A leucine near the end of a helix is the landmark of this site on a DUF1659 domain-containing protein from Lactobacillaceae. In the starting model, a 75-residue minibinder closed a loop and a helix around that leucine, while its first strand paired with a strand of the target. All structures and effects described here came from computation, and none was measured experimentally.

Target sequence: MAVQTVFNSSKLRIDYMKEGSEKLKSLTLTNLDKNATNEQIGQIVDSVKPLINGTIAAFYLTKVERGIDDAD

Starting binder and first baseline: KKLRIRFYFSDDEDFDEEDYPNADQLIIIINEDGSLDKEEKDDVEDDVTENVDSEKALRKLMDILEKVVPLEEVD

A model of the two together, with the target as the first chain:
Amino acid sequence: MAVQTVFNSSKLRIDYMKEGSEKLKSLTLTNLDKNATNEQIGQIVDSVKPLINGTIAAFYLTKVERGIDDAD
Amino acid sequence: KKLRIRFYFSDDEDFDEEDYPNADQLIIIINEDGSLDKEEKDDVEDDVTENVDSEKALRKLMDILEKVVPLEEVD
Repeated sequence: MAVQTVFNSSKLRIDYMKEGSEKLKSLTLTNLDKNATNEQIGQIVDSVKPLINGTIAAFYLTKVERGIDDAD
Repeated sequence: KKLRIRFYFSDDEDFDEEDYPNADQLIIIINEDGSLDKEEKDDVEDDVTENVDSEKALRKLMDILEKVVPLEEVD
């Protein structure tokens, strides 16, 4: 029996600090394509910057895979 | 039909949209004629810029997102 995984979901969380604040807040984009590249993710973050009143502090990519117990 | 992408705002690092369906949101809408709209729900207006040339910024963002996010269809 071989254990396999398939893509389940991916999300991008962008942490930012509002102008004049030290408290982090988060902006989350769900349902990212499994094939999104680091370059594309960077472009998303760069494009979000002018829309947010604040400074982007960090971003995190979370990818979830679902295990399948599938016999050949 | 309209296509939508949702960004969820949270003070918590462990945000889960299933637990917080009424979370503050920025919704970007692509209309049938290709124009873009944005919709802000609840208390996000402090976090989203109001005096930027937002159509250009939204267009650039949507050009990227179309490649990497499945868009929600809305009739």

## Design 1: Y8T

Binder Y8, in the first strand, hydrogen bonded through its backbone to target T28 and packed against T30. Threonine was predicted to be deleterious. The strand pairing survived but the packing did not, so the cost may lie in leaving target T30 less covered, with nothing to compensate.

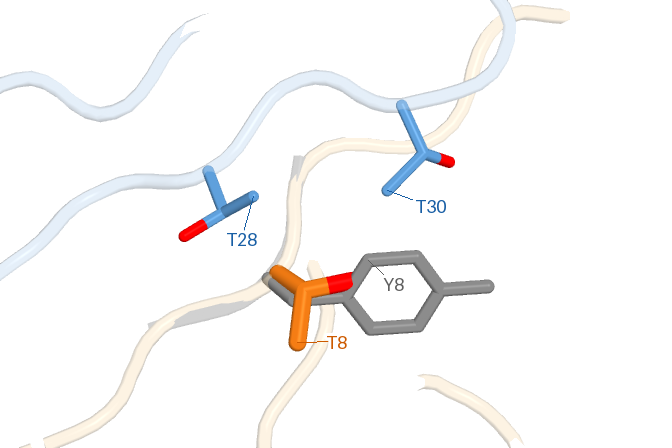
Y8T beside target T28 and T30, with the old side chain gray, the new one orange and target residues blue. Only one of the repeated predictions is pictured each time, with dashes for its possible hydrogen bonds; some don't hold up in repeat predictions, and the text doesn't count them.

## Design 2: E13D/E17R

Both mutations fell in a binder loop, where E13 made a backbone hydrogen bond with target R13 and E17 grazed target T30. The pair was predicted to be neutral and was not kept. Neither new residue held a steady contact, suggesting that the glutamates had contributed little.

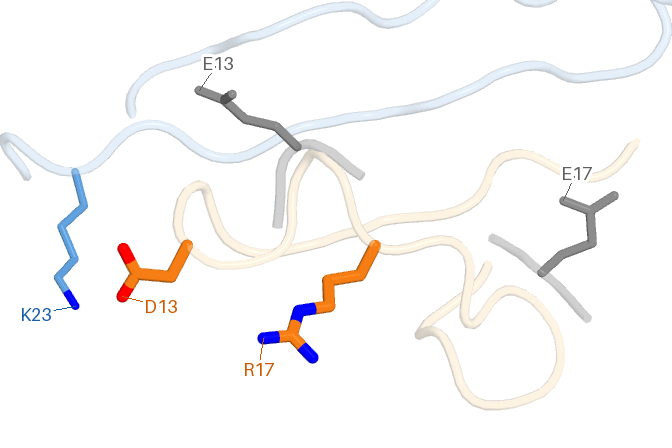
E13D/E17R with target K23, the old binder superposed on the new pose.

## Design 3: V48I/E55K

Binder loop residue V48 had a backbone hydrogen bond with target N53, while E55 in the binder helix had no regular partner. The ranking hardly moved, and the baseline stood. Isoleucine only brushed target L51, I52 and N53, and the lysine engaged nothing.

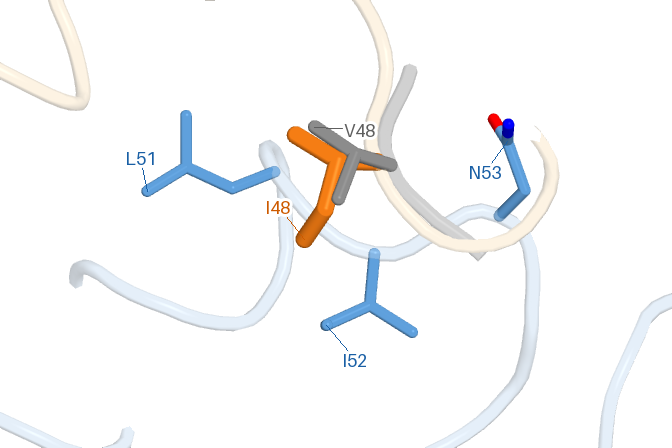
V48I near target L51, I52 and N53.

## Design 4: I29T/D42G

Neither I29, in the binder's second strand, nor its loop residue D42 had a lasting target contact. This design came out ahead in the prediction and became the baseline. The new residues also stayed off the interface, but binder E13 now packed against target R13 and binder E17 hydrogen bonded to target T30. The effect was presumably indirect and cannot be assigned to either mutation.

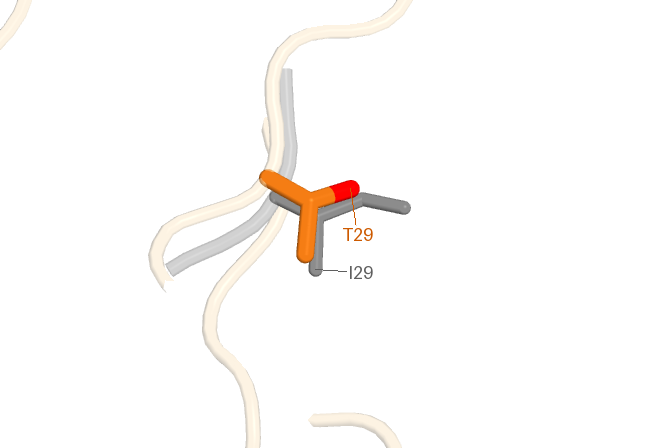
I29T, with no target residue near enough to draw.

## Design 5: P70K

P70, in the loop after the binder helix, rested against target N31. Lysine left the modelled interaction essentially unchanged and was not adopted. It made a backbone hydrogen bond with N31, and binder D11 and E17 gained salt bridges to target K25 and K11, respectively. E17 and F15 of the binder lost hydrogen bonds, however, so gains and losses may have cancelled.

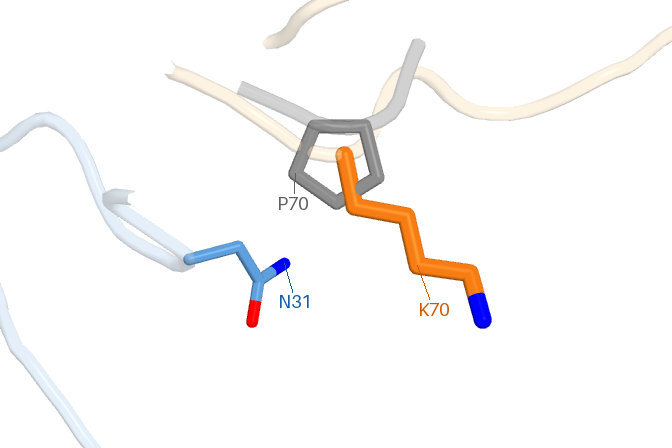
P70K beside target N31.

## Design 6: K1S/I5V

The binder's terminal K1 had no steady contact, whereas I5 in its first strand packed against target L29. The modelled interaction got stronger, and both mutations were carried forward. Serine remained unengaged and valine barely reached L29, so the contacts do not explain the gain.

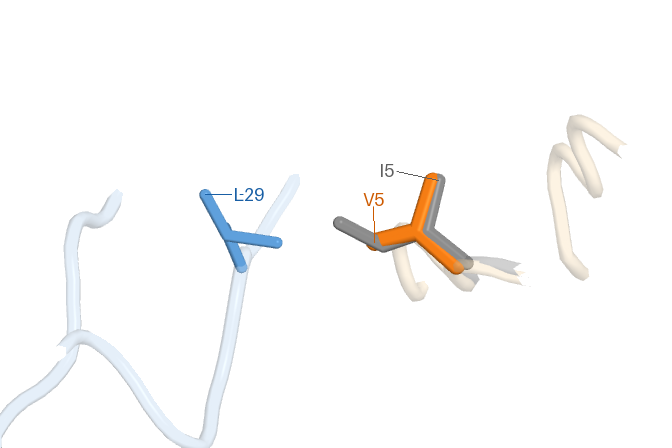
I5V beside target L29.

## Design 7: Y8T/T49V

Binder Y8 still lay against target T30, and binder loop residue T49 held target L51 by packing and a backbone hydrogen bond. The combination ranked worse and was dropped. V49 kept those contacts and added target I52 and N53, while T8 again lost T30. Y8T could account for the result, leaving the valine's own effect unknown.

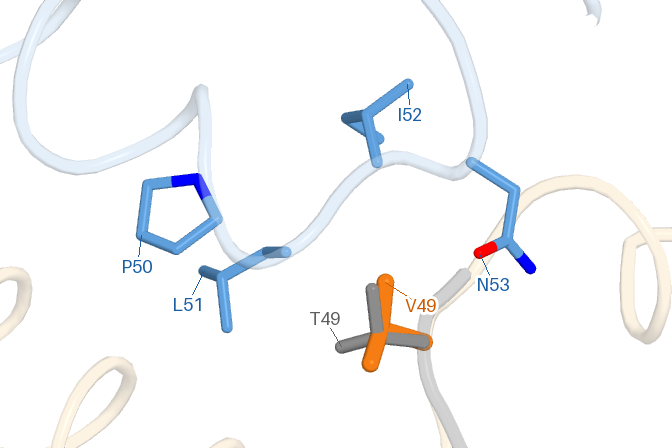
T49V among target P50, L51, I52 and N53.

## Design 8: E40I/D75N

Two binder acids without steady target contacts were replaced, E40 in the third strand and D75 at the C-terminus. Together the mutations were predicted to strengthen binding, and they entered the baseline. Neither new residue engaged the target, although binder T49 gained a hydrogen bond to the backbone of target L51 and packing against N53. A small shift of that loop is one possible explanation.

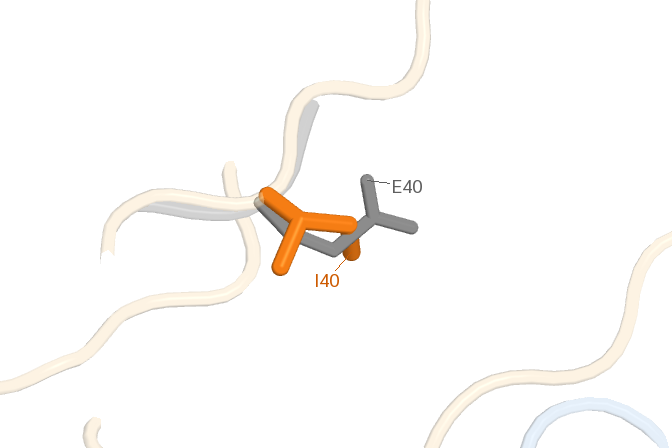
E40I, with no target residue within drawing range.

## Design 9: L58K/V68M

On the binder helix, L58 leaned on target L51, while V68 nestled among target L32, A36 and Q40 and bonded to the D33 backbone. This design fell behind in the prediction. Lysine scarcely touched L51, and methionine exchanged L32 for target I44. Either lost hydrophobic cover or a poorer fit of the longer methionine could be responsible.

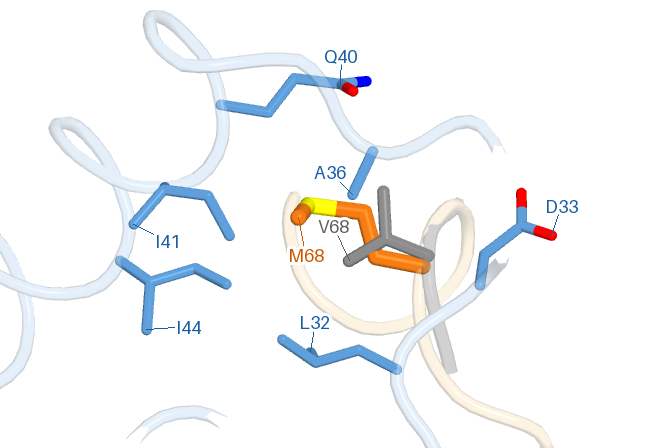
V68M with target L32, D33, A36, Q40, I41 and I44.

## Design 10: V48A/I64E

Binder V48 lightly touched target L51 and N53, and I64 in the binder helix packed against target Q43 and I44. The modelled interaction got weaker. Glutamate kept only Q43, plausibly because a carboxylate is a poor neighbour for the nonpolar I44. Binder F9, D46 and D47 also lost contacts at target Y16 or N53, so the alanine may have contributed by loosening its loop.

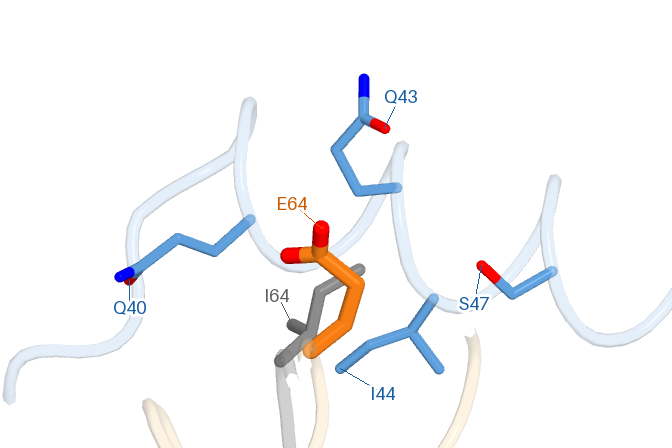
I64E facing target Q40, Q43, I44 and S47.

## Design 11: Y8T/A57M

The mutation of binder Y8, beside target T30, was now paired with one at A57, a binder helix residue tucked against target P50 and L51. The pair was predicted to weaken binding. T8 did reach T30 this time, but methionine lost L51, and binder F9, D46 and D47 again gave up contacts. The bulkier side chain may have wedged this region apart, though it was never tested alone.

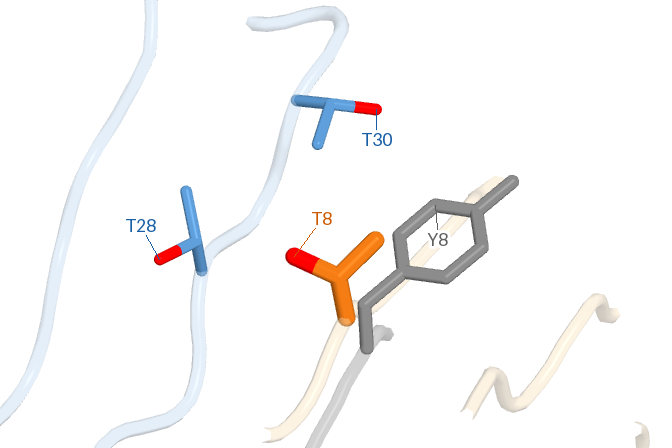
Y8T with target T28 and T30.

## Design 12: R6I/V68S

R6 in the binder's first strand skimmed target T28 and L29, while binder V68 occupied its niche between target L32, A36 and Q40. The design ranked below the baseline, which remained design 8. Isoleucine was as peripheral as arginine. Serine kept Q40 and the backbone bond to target D33 but lost L32 and A36, making missing nonpolar packing the likelier, though unproven, cause.

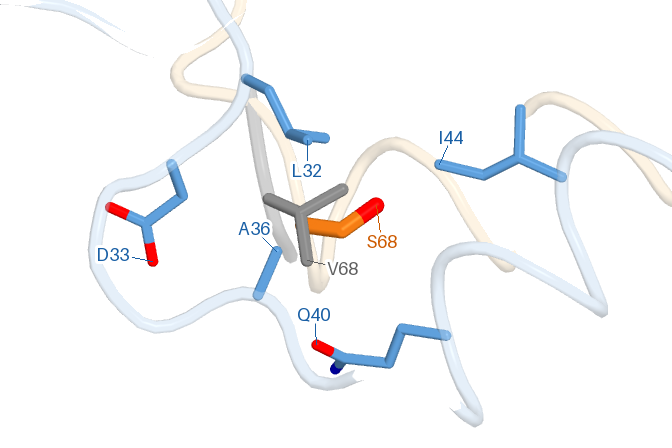
V68S with target L32, D33, A36, Q40 and I44.

## Design 13: Y8G

This mutation removed the binder Y8 side chain from target T30 altogether. It was predicted to be neutral, and tyrosine was retained. Glycine preserved the backbone bond to target T28, while binder F15 and Y20 picked up T30 and binder D16 formed a salt bridge with target K11. Such compensation may explain why glycine was tolerated where threonine was not.

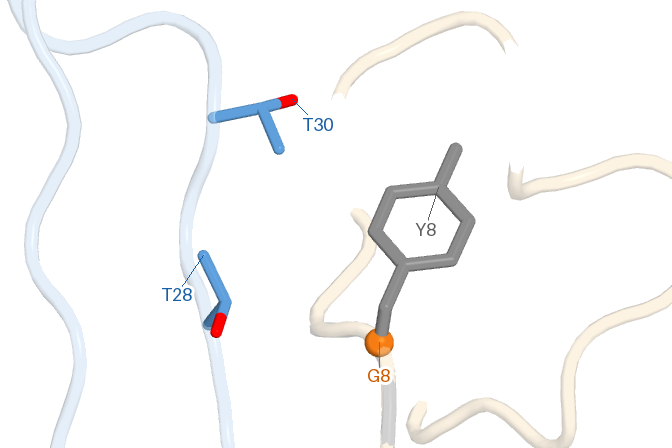
Y8G beside target T28 and T30.

## Design 14: F7A/Y8F

In the binder's first strand, F7 packed against target L27 and L29, and Y8 against target T30. The design ranked level with the baseline and was set aside. Both replacements kept those partners, and binder L65 gained target L29 as binder V69 lost it. At least in combination, the F7 ring and Y8 hydroxyl appeared dispensable.

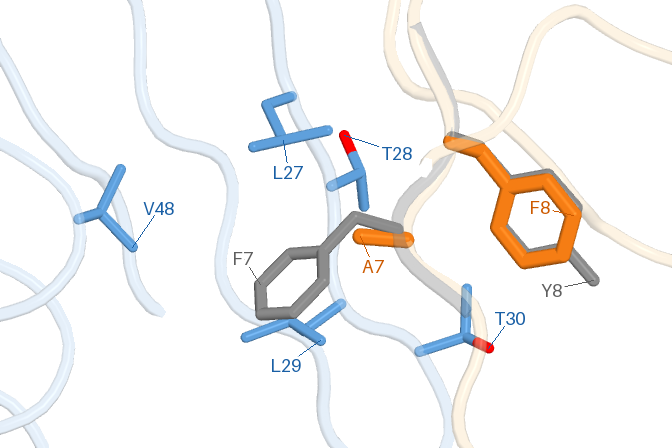
F7A/Y8F with target L27, T28, L29, T30 and V48.

## Design 15: V48I

Binder V48, in glancing contact with target L51 and N53, was now mutated alone. The prediction showed no real change, so valine stayed. Isoleucine added only a light touch on target I52, while binder T49 lost hydrogen bonds to the target backbone. Extra bulk seemed to buy nothing here.

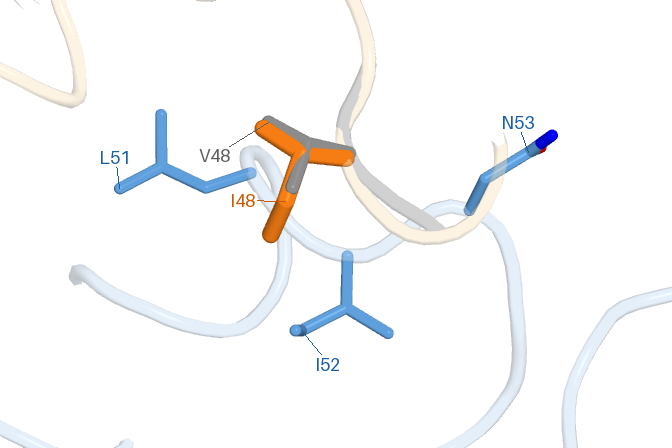
V48I alongside target L51, I52 and N53.

## Design 16: E13W

In the baseline, binder loop residue E13 sat near target D15, another negative charge. Tryptophan was predicted to be beneficial and joined the baseline. It packed against target R13 and Y60, and binder S10, D11 and F15 gained contacts with target T28, R13 and T30, respectively. An indole suits both arginine and tyrosine as neighbours, so the gain probably combined new packing with relief of repulsion.

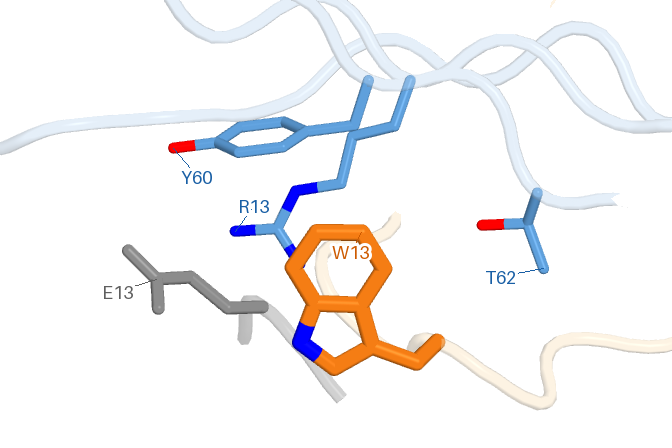
E13W with target R13, Y60 and T62, the old binder superposed on the new pose.

## Design 17: T49S

Binder T49 packed against target L51 and bonded to its backbone. Serine came out neither ahead nor behind in the prediction and was not kept. Both contacts persisted, which suggests that the threonine methyl group mattered little.

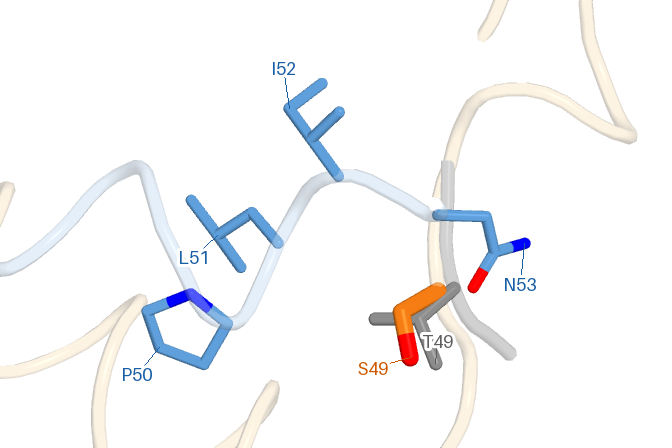
T49S among target P50, L51, I52 and N53.

## Design 18: W13P/L65A

Binder W13 lay against target R13 and Y60, and L65 in the binder helix against target I44. Replacing both was predicted to be deleterious. Proline only grazed R13, the neighbouring loop contacts gained with tryptophan disappeared, and alanine fell short of I44. Both losses of packing may have counted, but their shares cannot be separated.

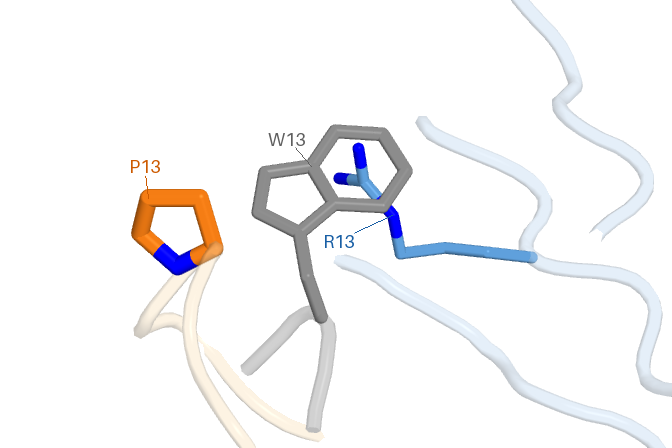
W13P with target R13, the old binder superposed on the new pose.

## The final design

Design 16 was the best overall, carrying K1S/I5V/E13W/I29T/E40I/D42G/D75N. It ranked far better than the start, and its interface was predicted with confidence.

Final sequence: SKLRVRFYFSDDWDFDEEDYPNADQLIITINEDGSLDKEIKGDVEDDVTENVDSEKALRKLMDILEKVVPLEEVN

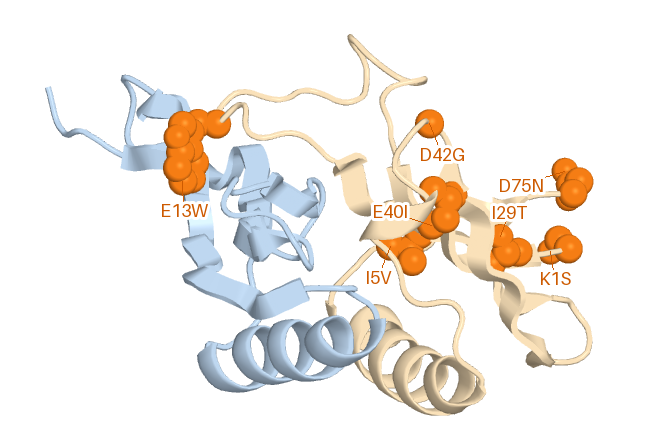
The whole final complex, with the target pale blue, the binder pale orange and side chains that differ from the start as orange spheres.

## What this target wants

The predictions favor a binder helix with a nonpolar face: small A57 against target P50 and L51, L58 on target L51, then L61, I64 and L65 around target I44, and compact V68 among target L32, A36 and Q40. Every design that put charge, polarity or a markedly different size on this face ranked worse, although each carried two mutations.

Along target S26 to T28, the models favor backbone pairing through binder positions 8 and 10, with F7 and F9 covering target L27, L29 and Y16. Side chains at binder positions 7 and 8 had some latitude, but threonine at 8 is best avoided. At binder position 13 they favor a large aromatic against target R13 and Y60 over an acid near target D15.

The binder loop from 46 to 49 held target L51 and N53 largely through backbone bonds and tolerated conservative mutations at 48 and 49. Its D47, never varied, supplied an acid for target K18 and K25. The other predicted gains came from paired mutations at or beyond the edge of the interface, so those positions also deserve attention.